Designing an antibody against a bacterial HicB-like antitoxin

How can an antibody grip a surface that is both acidic and greasy? The site on this target, a HicB-like antitoxin domain-containing protein, is mostly helical and mixes glutamates with nonpolar side chains. A binder must offer the charges polar partners while covering the hydrophobic patches between them. All structures and binding effects here come from computer modelling, with none measured by experiment.

Target: MEIDFTTQIWKEGKMYVSYAKELDVSSCGKTIKEAKKNLIEAVECFLETAEEMGTLDQILEEAGFMKKRNVWKSPQVISMEKTRIAIPG

Starting antibody Fv: VH: EVQLVESGAEVVKPGASVKMSCKASGYTFTSYNMHWIKQTPGQGLEWIGAIHPRTGFTSYTQKFKVKATLTSDKSSSTAYMQLSSLTSEDSAVYFCARFFKGADEWGLYWGQGTSVTVSS VL: DIVMTQSPASLTVSLGQRATISCRASKSLGGKSEKQIHWYQQRPGQPPKLLIYLASKLASGVPARFNGSGSGTDFTLNIHPVEEEDAATYYCQHNTGLLLTFGSGTKLEIK

HC and LC mark the antibody's heavy and light chains, each numbered sequentially, and residues without a prefix belong to the target. Each design is compared with the parent sequence, the best one so far.

What does serine in place of HC Trp106 do? This CDR-H3 tryptophan rests against Gly54, in a target loop.

Prediction: The design binds better and becomes the parent sequence. Serine makes no lasting contact with the target, so the contacts do not explain the gain.

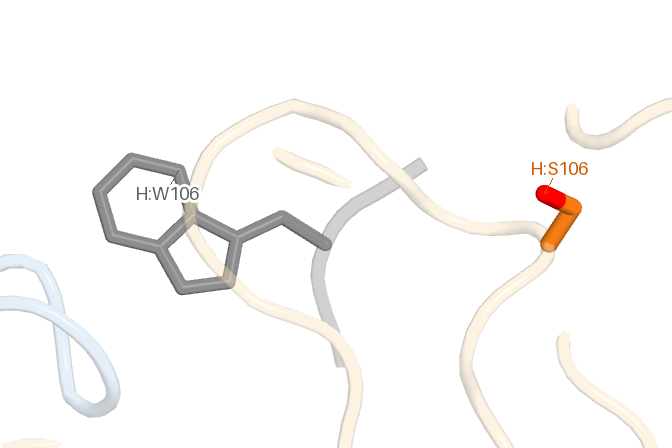
Serine in place of HC Trp106, with no target residue near enough to draw; close-ups show old side chains in gray, new ones in orange and target residues in blue. Only one of the repeated predictions is pictured each time, with dashes for its possible hydrogen bonds; the text counts only contacts that most of the models share.

How about tyrosine in place of HC His52, with valine in place of HC Lys101? The histidine lies against Cys45 and hydrogen-bonds to Glu48, while the lysine touches Glu52.

Prediction: Binding is far worse, and the model cannot place the antibody reliably. Tyrosine may be too long for the histidine's niche, and valine removes a positive charge beside an acidic surface, but either could be responsible.

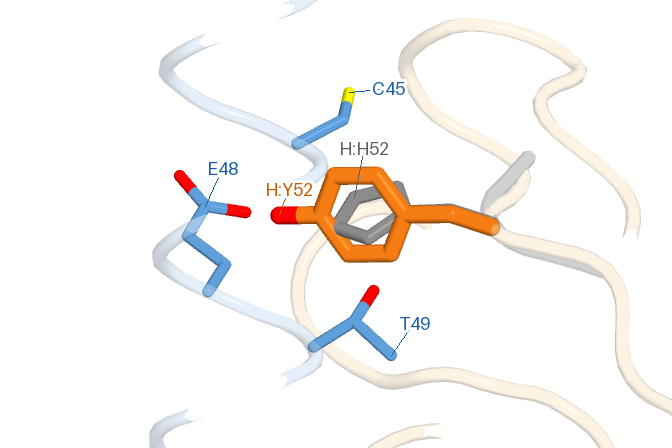
Tyrosine in place of HC His52, near Cys45, Glu48 and Thr49.

What happens with serine in place of HC Asn33? This CDR-H1 asparagine contacts and hydrogen-bonds to both Thr49 and Glu52.

Prediction: This design binds better, and the mutation is kept. Serine retains the Thr49 bond and the backbone-mediated bond with Glu52. Although HC His35 loses its bond to Glu52, HC Tyr32 now meets that residue, LC Thr96 bonds to Gln58, and LC Leu98 reaches Ile59. The smaller side chain probably lets both chains settle more snugly.

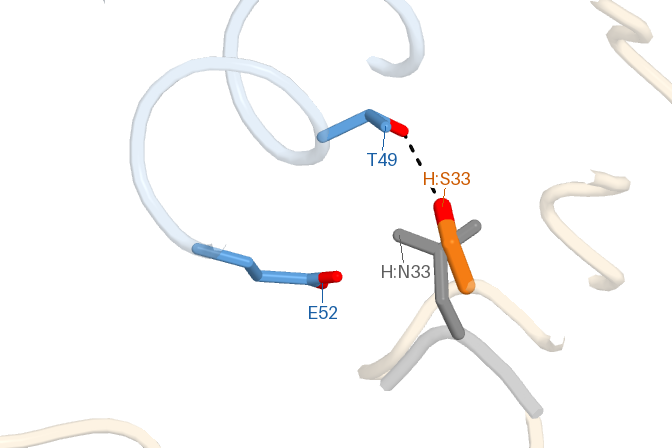
Serine in place of HC Asn33, beside Thr49 and Glu52.

What follows from phenylalanine in place of both HC His52 and LC Leu98, tyrosine in place of HC Phe57, and leucine in place of HC Phe100? His52 of the HC bonds to Glu48, and LC Leu98 nestles among Phe46, Thr49, Ala50 and Ile59. HC Phe57 covers Cys45 and Phe46, while HC Phe100 grazes Glu52.

Prediction: The antibody binds far worse, with no dependable binding geometry. Phenylalanine cannot supply the histidine's hydrogen bond and may crowd the leucine's site, though no mutation can be singled out.

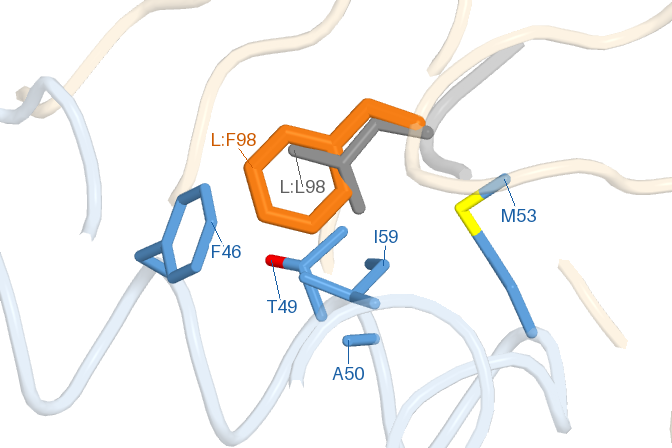
Phenylalanine in place of LC Leu98, among Phe46, Thr49, Ala50, Met53 and Ile59.

What about tryptophan in place of both HC His35 and LC Leu98, tyrosine in place of HC His52, and asparagine in place of LC Thr96? HC His35 touches Met53 and LC Thr96 bonds to Gln58, while the other two hold the contacts just described.

Prediction: Far worse binding results, and the arrangement of the complex is uncertain. Several side chains grow at close-fitting positions, so crowding is a plausible cause.

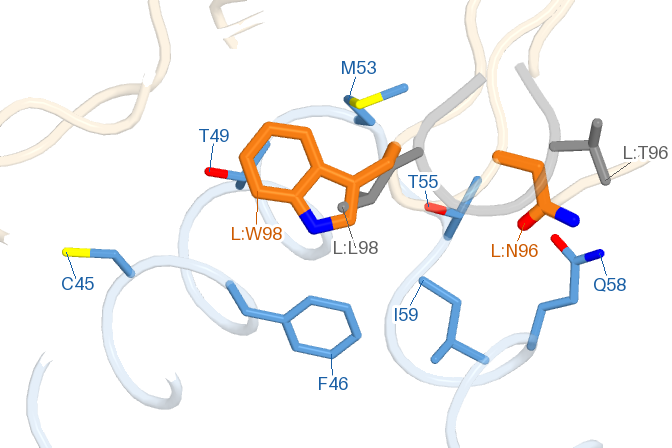
Tryptophan in place of LC Leu98 and asparagine in place of LC Thr96, near Phe46, Thr49, Gln58 and Ile59.

How does the interface respond to phenylalanine in place of HC Ser31, arginine in place of HC Thr55, serine in place of HC Phe99, and glycine in place of LC Thr96? HC Ser31 brushes Glu48 and Glu52, HC Thr55 meets Glu41 and Cys45, HC Phe99 covers Glu52 and Met53, and LC Thr96 bonds to Gln58.

Prediction: It binds far worse, and no trustworthy complex emerges. Arginine might seem suited to the glutamates, but added bulk, a lost ring or a lost hydrogen bond could outweigh any attraction.

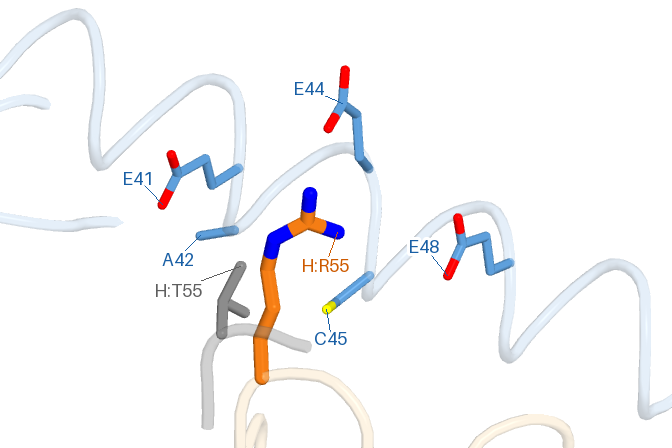
Arginine in place of HC Thr55, near Glu41, Glu44, Cys45 and Glu48.

What comes of methionine in place of HC Tyr32, lysine in place of HC Arg54, tyrosine in place of HC Phe100, and asparagine in place of LC Leu29? HC Tyr32 leans on Glu52, and HC Arg54 forms salt bridges with Glu44 and Glu48. HC Phe100 skims Glu52, and LC Leu29 has no regular partner.

Prediction: Binding is about the same, so the parent sequence stays. Methionine still meets Glu52, the new tyrosine makes no stable contact, and lysine bridges only to Glu48. The asparagine reaches Gln58 and hydrogen bonds appear elsewhere, so gains and losses may cancel.

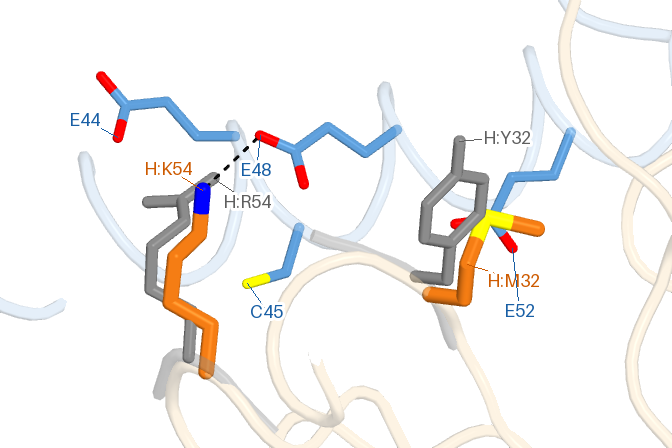
Lysine in place of HC Arg54 and methionine in place of HC Tyr32, with Glu44, Cys45, Glu48 and Glu52.

What does leucine in place of LC Asn95 do? This CDR-L3 asparagine lies against Met53 and hydrogen-bonds to its backbone.

Prediction: The design binds worse. Leucine still touches Met53 but cannot make that bond, and LC Leu98 loses Ile59. New contacts with Ala42 and Thr55 apparently do not compensate. Even beside a greasy side chain, the backbone can need a polar partner.

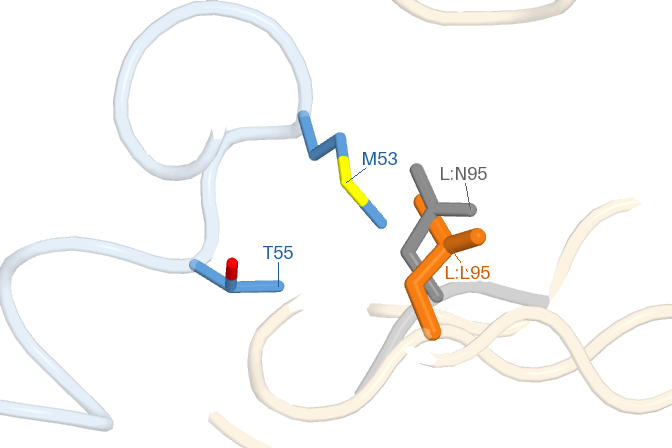
Leucine in place of LC Asn95, beside Met53 and Thr55.

How about methionine in place of HC Phe99, whose ring spans Glu52 and Met53?

Prediction: Binding gets worse. Methionine keeps Glu52 but loses Met53, and HC Tyr32 slips off Glu52. A broad, rigid ring likely fills this space better than a flexible chain.

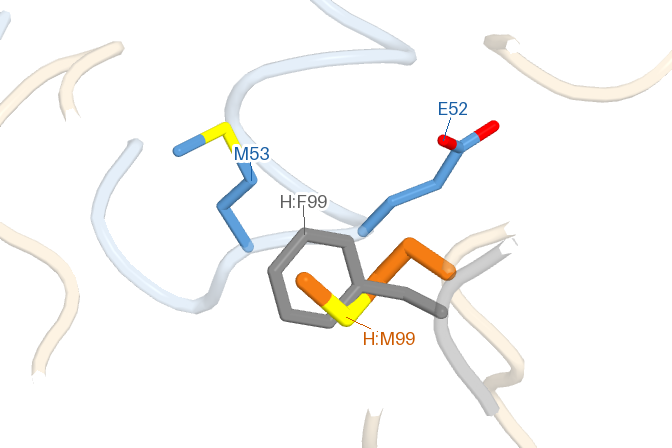
Methionine in place of HC Phe99, beside Glu52 and Met53.

What if lysine in place of HC Arg54 is the only mutation? The arginine pairs with Glu44 and Glu48 and rests on Cys45.

Prediction: On its own, lysine binds worse. The same contacts persist, so they offer no explanation. Arginine's flat, forked tip may hydrogen-bond more effectively, an advantage the accompanying mutations could have masked earlier.

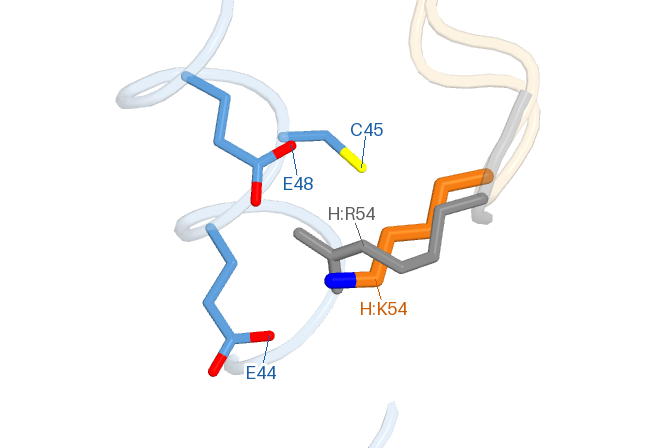
Lysine in place of HC Arg54, with Glu44, Cys45 and Glu48.

What happens with alanine in place of LC Leu100, another neighbour of Met53?

Prediction: Binding changes little, and the parent sequence keeps its leucine. Alanine hardly reaches Met53, HC Phe99 also loses that contact, and CDR-H2 contacts shift, gaining Glu41 and Thr49. The leucine seems dispensable, perhaps because the interface readjusts.

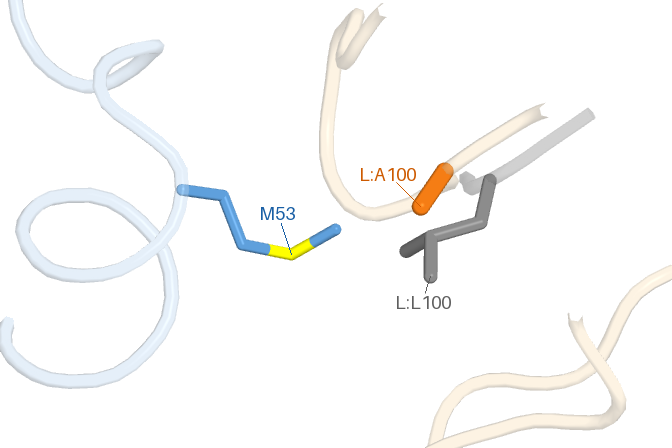
Alanine in place of LC Leu100, near Met53.

What about alanine in place of HC Thr55, with arginine in place of LC Lys32? The threonine touches Glu41 and Cys45, while the lysine has no steady partner in the parent sequence.

Prediction: Together they bind better, and both are carried forward. Alanine keeps the Glu41 contact, and arginine just reaches Asp57. A smaller residue may ease the approach to the helix, or arginine may add attraction, but their effects cannot be separated.

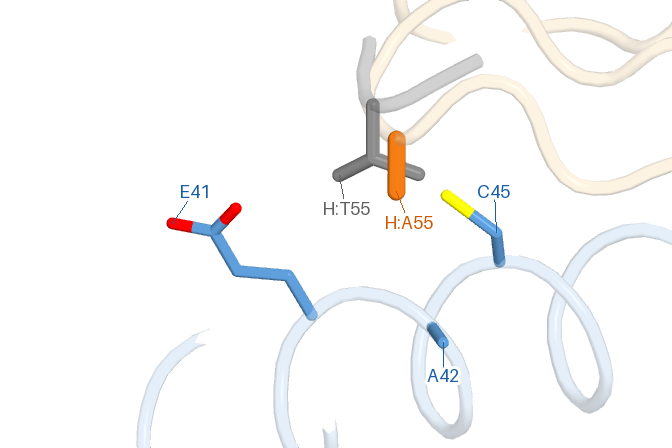
Alanine in place of HC Thr55, near Glu41, Ala42 and Cys45.

What follows from leucine in place of HC Phe57 and serine in place of HC Phe99? The first ring covers Cys45 and Phe46, and the second covers Glu52 and Met53.

Prediction: This pair binds worse. Leucine preserves its position's contacts, but serine scarcely reaches its partners. Despite new contacts elsewhere, LC Thr96 loses Gln58 and LC Leu98 loses Ile59. Given the methionine result, removing HC Phe99 is the likelier cause.

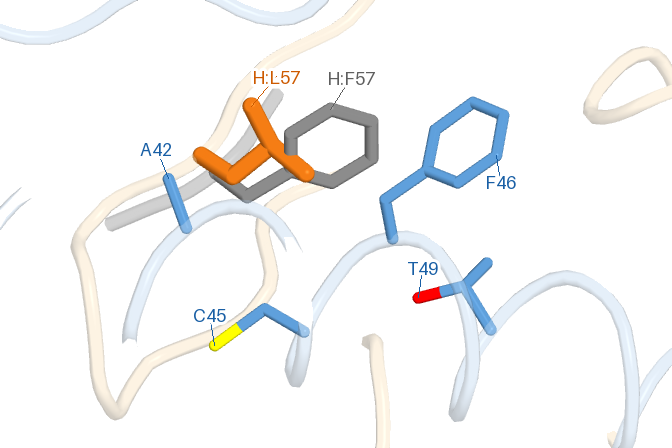
Leucine in place of HC Phe57, near Ala42, Cys45, Phe46 and Thr49.

How does the antibody fare with leucine in place of both HC Arg54 and LC Ser33, arginine in place of HC Phe57, and phenylalanine in place of LC Asn95? HC Arg54 bridges to Glu44 and Glu48, LC Ser33 grazes Gln58, HC Phe57 covers Cys45 and Phe46, and LC Asn95 bonds to the Met53 backbone.

Prediction: It binds far worse, without a reliable placement. The mutations remove the side chains making those salt bridges and the backbone bond, and put a charge beside a nonpolar patch. Any of these could contribute.

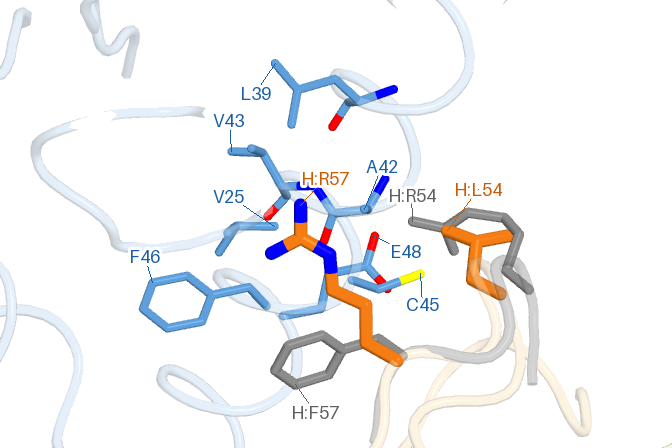
Arginine in place of HC Phe57 and leucine in place of HC Arg54, near Ala42, Cys45, Phe46 and Glu48.

What comes of asparagine in place of HC Phe57, isoleucine in place of HC Phe100, tryptophan in place of HC Ser106, and leucine in place of LC Gly97? HC Phe57 covers Cys45 and Phe46, the next two have no steady contacts, and LC Gly97 makes backbone hydrogen bonds with Thr55 and Gln58.

Prediction: The design binds better, and all four mutations are kept. Leucine retains the backbone bonds and adds packing against Gln58 and Ile59. The restored tryptophan meets Gly54 and now also Glu52, bonding to its backbone, so its value may depend on its surroundings. Asparagine touches the target only lightly, isoleucine has no regular partner, and HC Arg54 loses its Glu44 bridge. The added packing plausibly drives the gain, though no mutation is isolated.

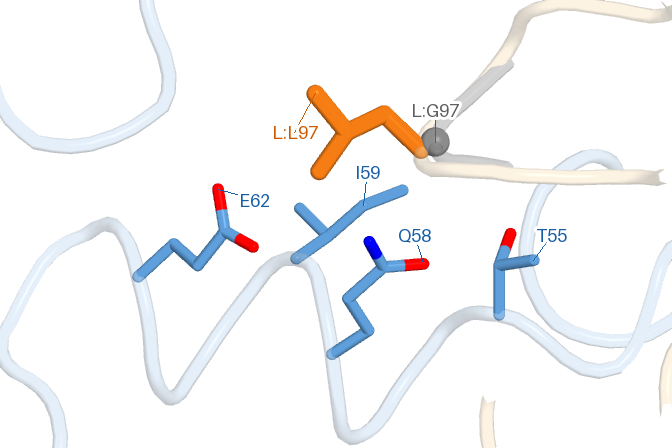
Leucine in place of LC Gly97, with Thr55, Gln58, Ile59 and Glu62.

This design is the best overall, with a confidently modelled interface and far better predicted binding than the start. It differs from the start by HC Ser33, Ala55, Asn57 and Ile100, and LC Arg32 and Leu97.

Final sequence: VH: EVQLVESGAEVVKPGASVKMSCKASGYTFTSYSMHWIKQTPGQGLEWIGAIHPRAGNTSYTQKFKVKATLTSDKSSSTAYMQLSSLTSEDSAVYFCARFIKGADEWGLYWGQGTSVTVSS VL: DIVMTQSPASLTVSLGQRATISCRASKSLGGRSEKQIHWYQQRPGQPPKLLIYLASKLASGVPARFNGSGSGTDFTLNIHPVEEEDAATYYCQHNTLLLLTFGSGTKLEIK

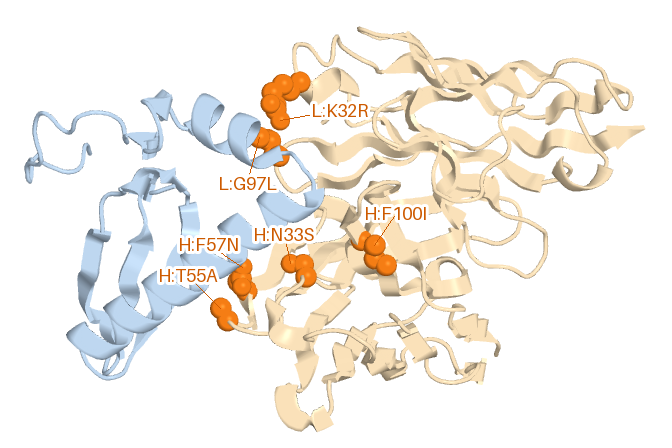
The final complex, with the target in pale blue, the antibody in pale orange and side chains that differ from the start as orange spheres.

So what does this target want? Along its acidic helix, the predictions favor arginine at HC 54 for Glu48 and a small hydrogen-bonding serine at HC 33 for Thr49. Around Met53, they favor an aromatic ring at HC 99 and asparagine at LC 95 to bond with the backbone. HC His52 against Glu48 and LC Leu98 against Phe46 and Ile59 also look worth keeping, although they were only changed alongside other residues.

With similar caution, the predictions favor alanine at HC 55 and leucine at LC 97, while HC Phe57 and LC Leu100 appear replaceable. They argue against combinations that put larger rings at HC 52 or LC 98, against trading a polar anchor for a greasy side chain, and against assuming that equal charge makes lysine a substitute for arginine.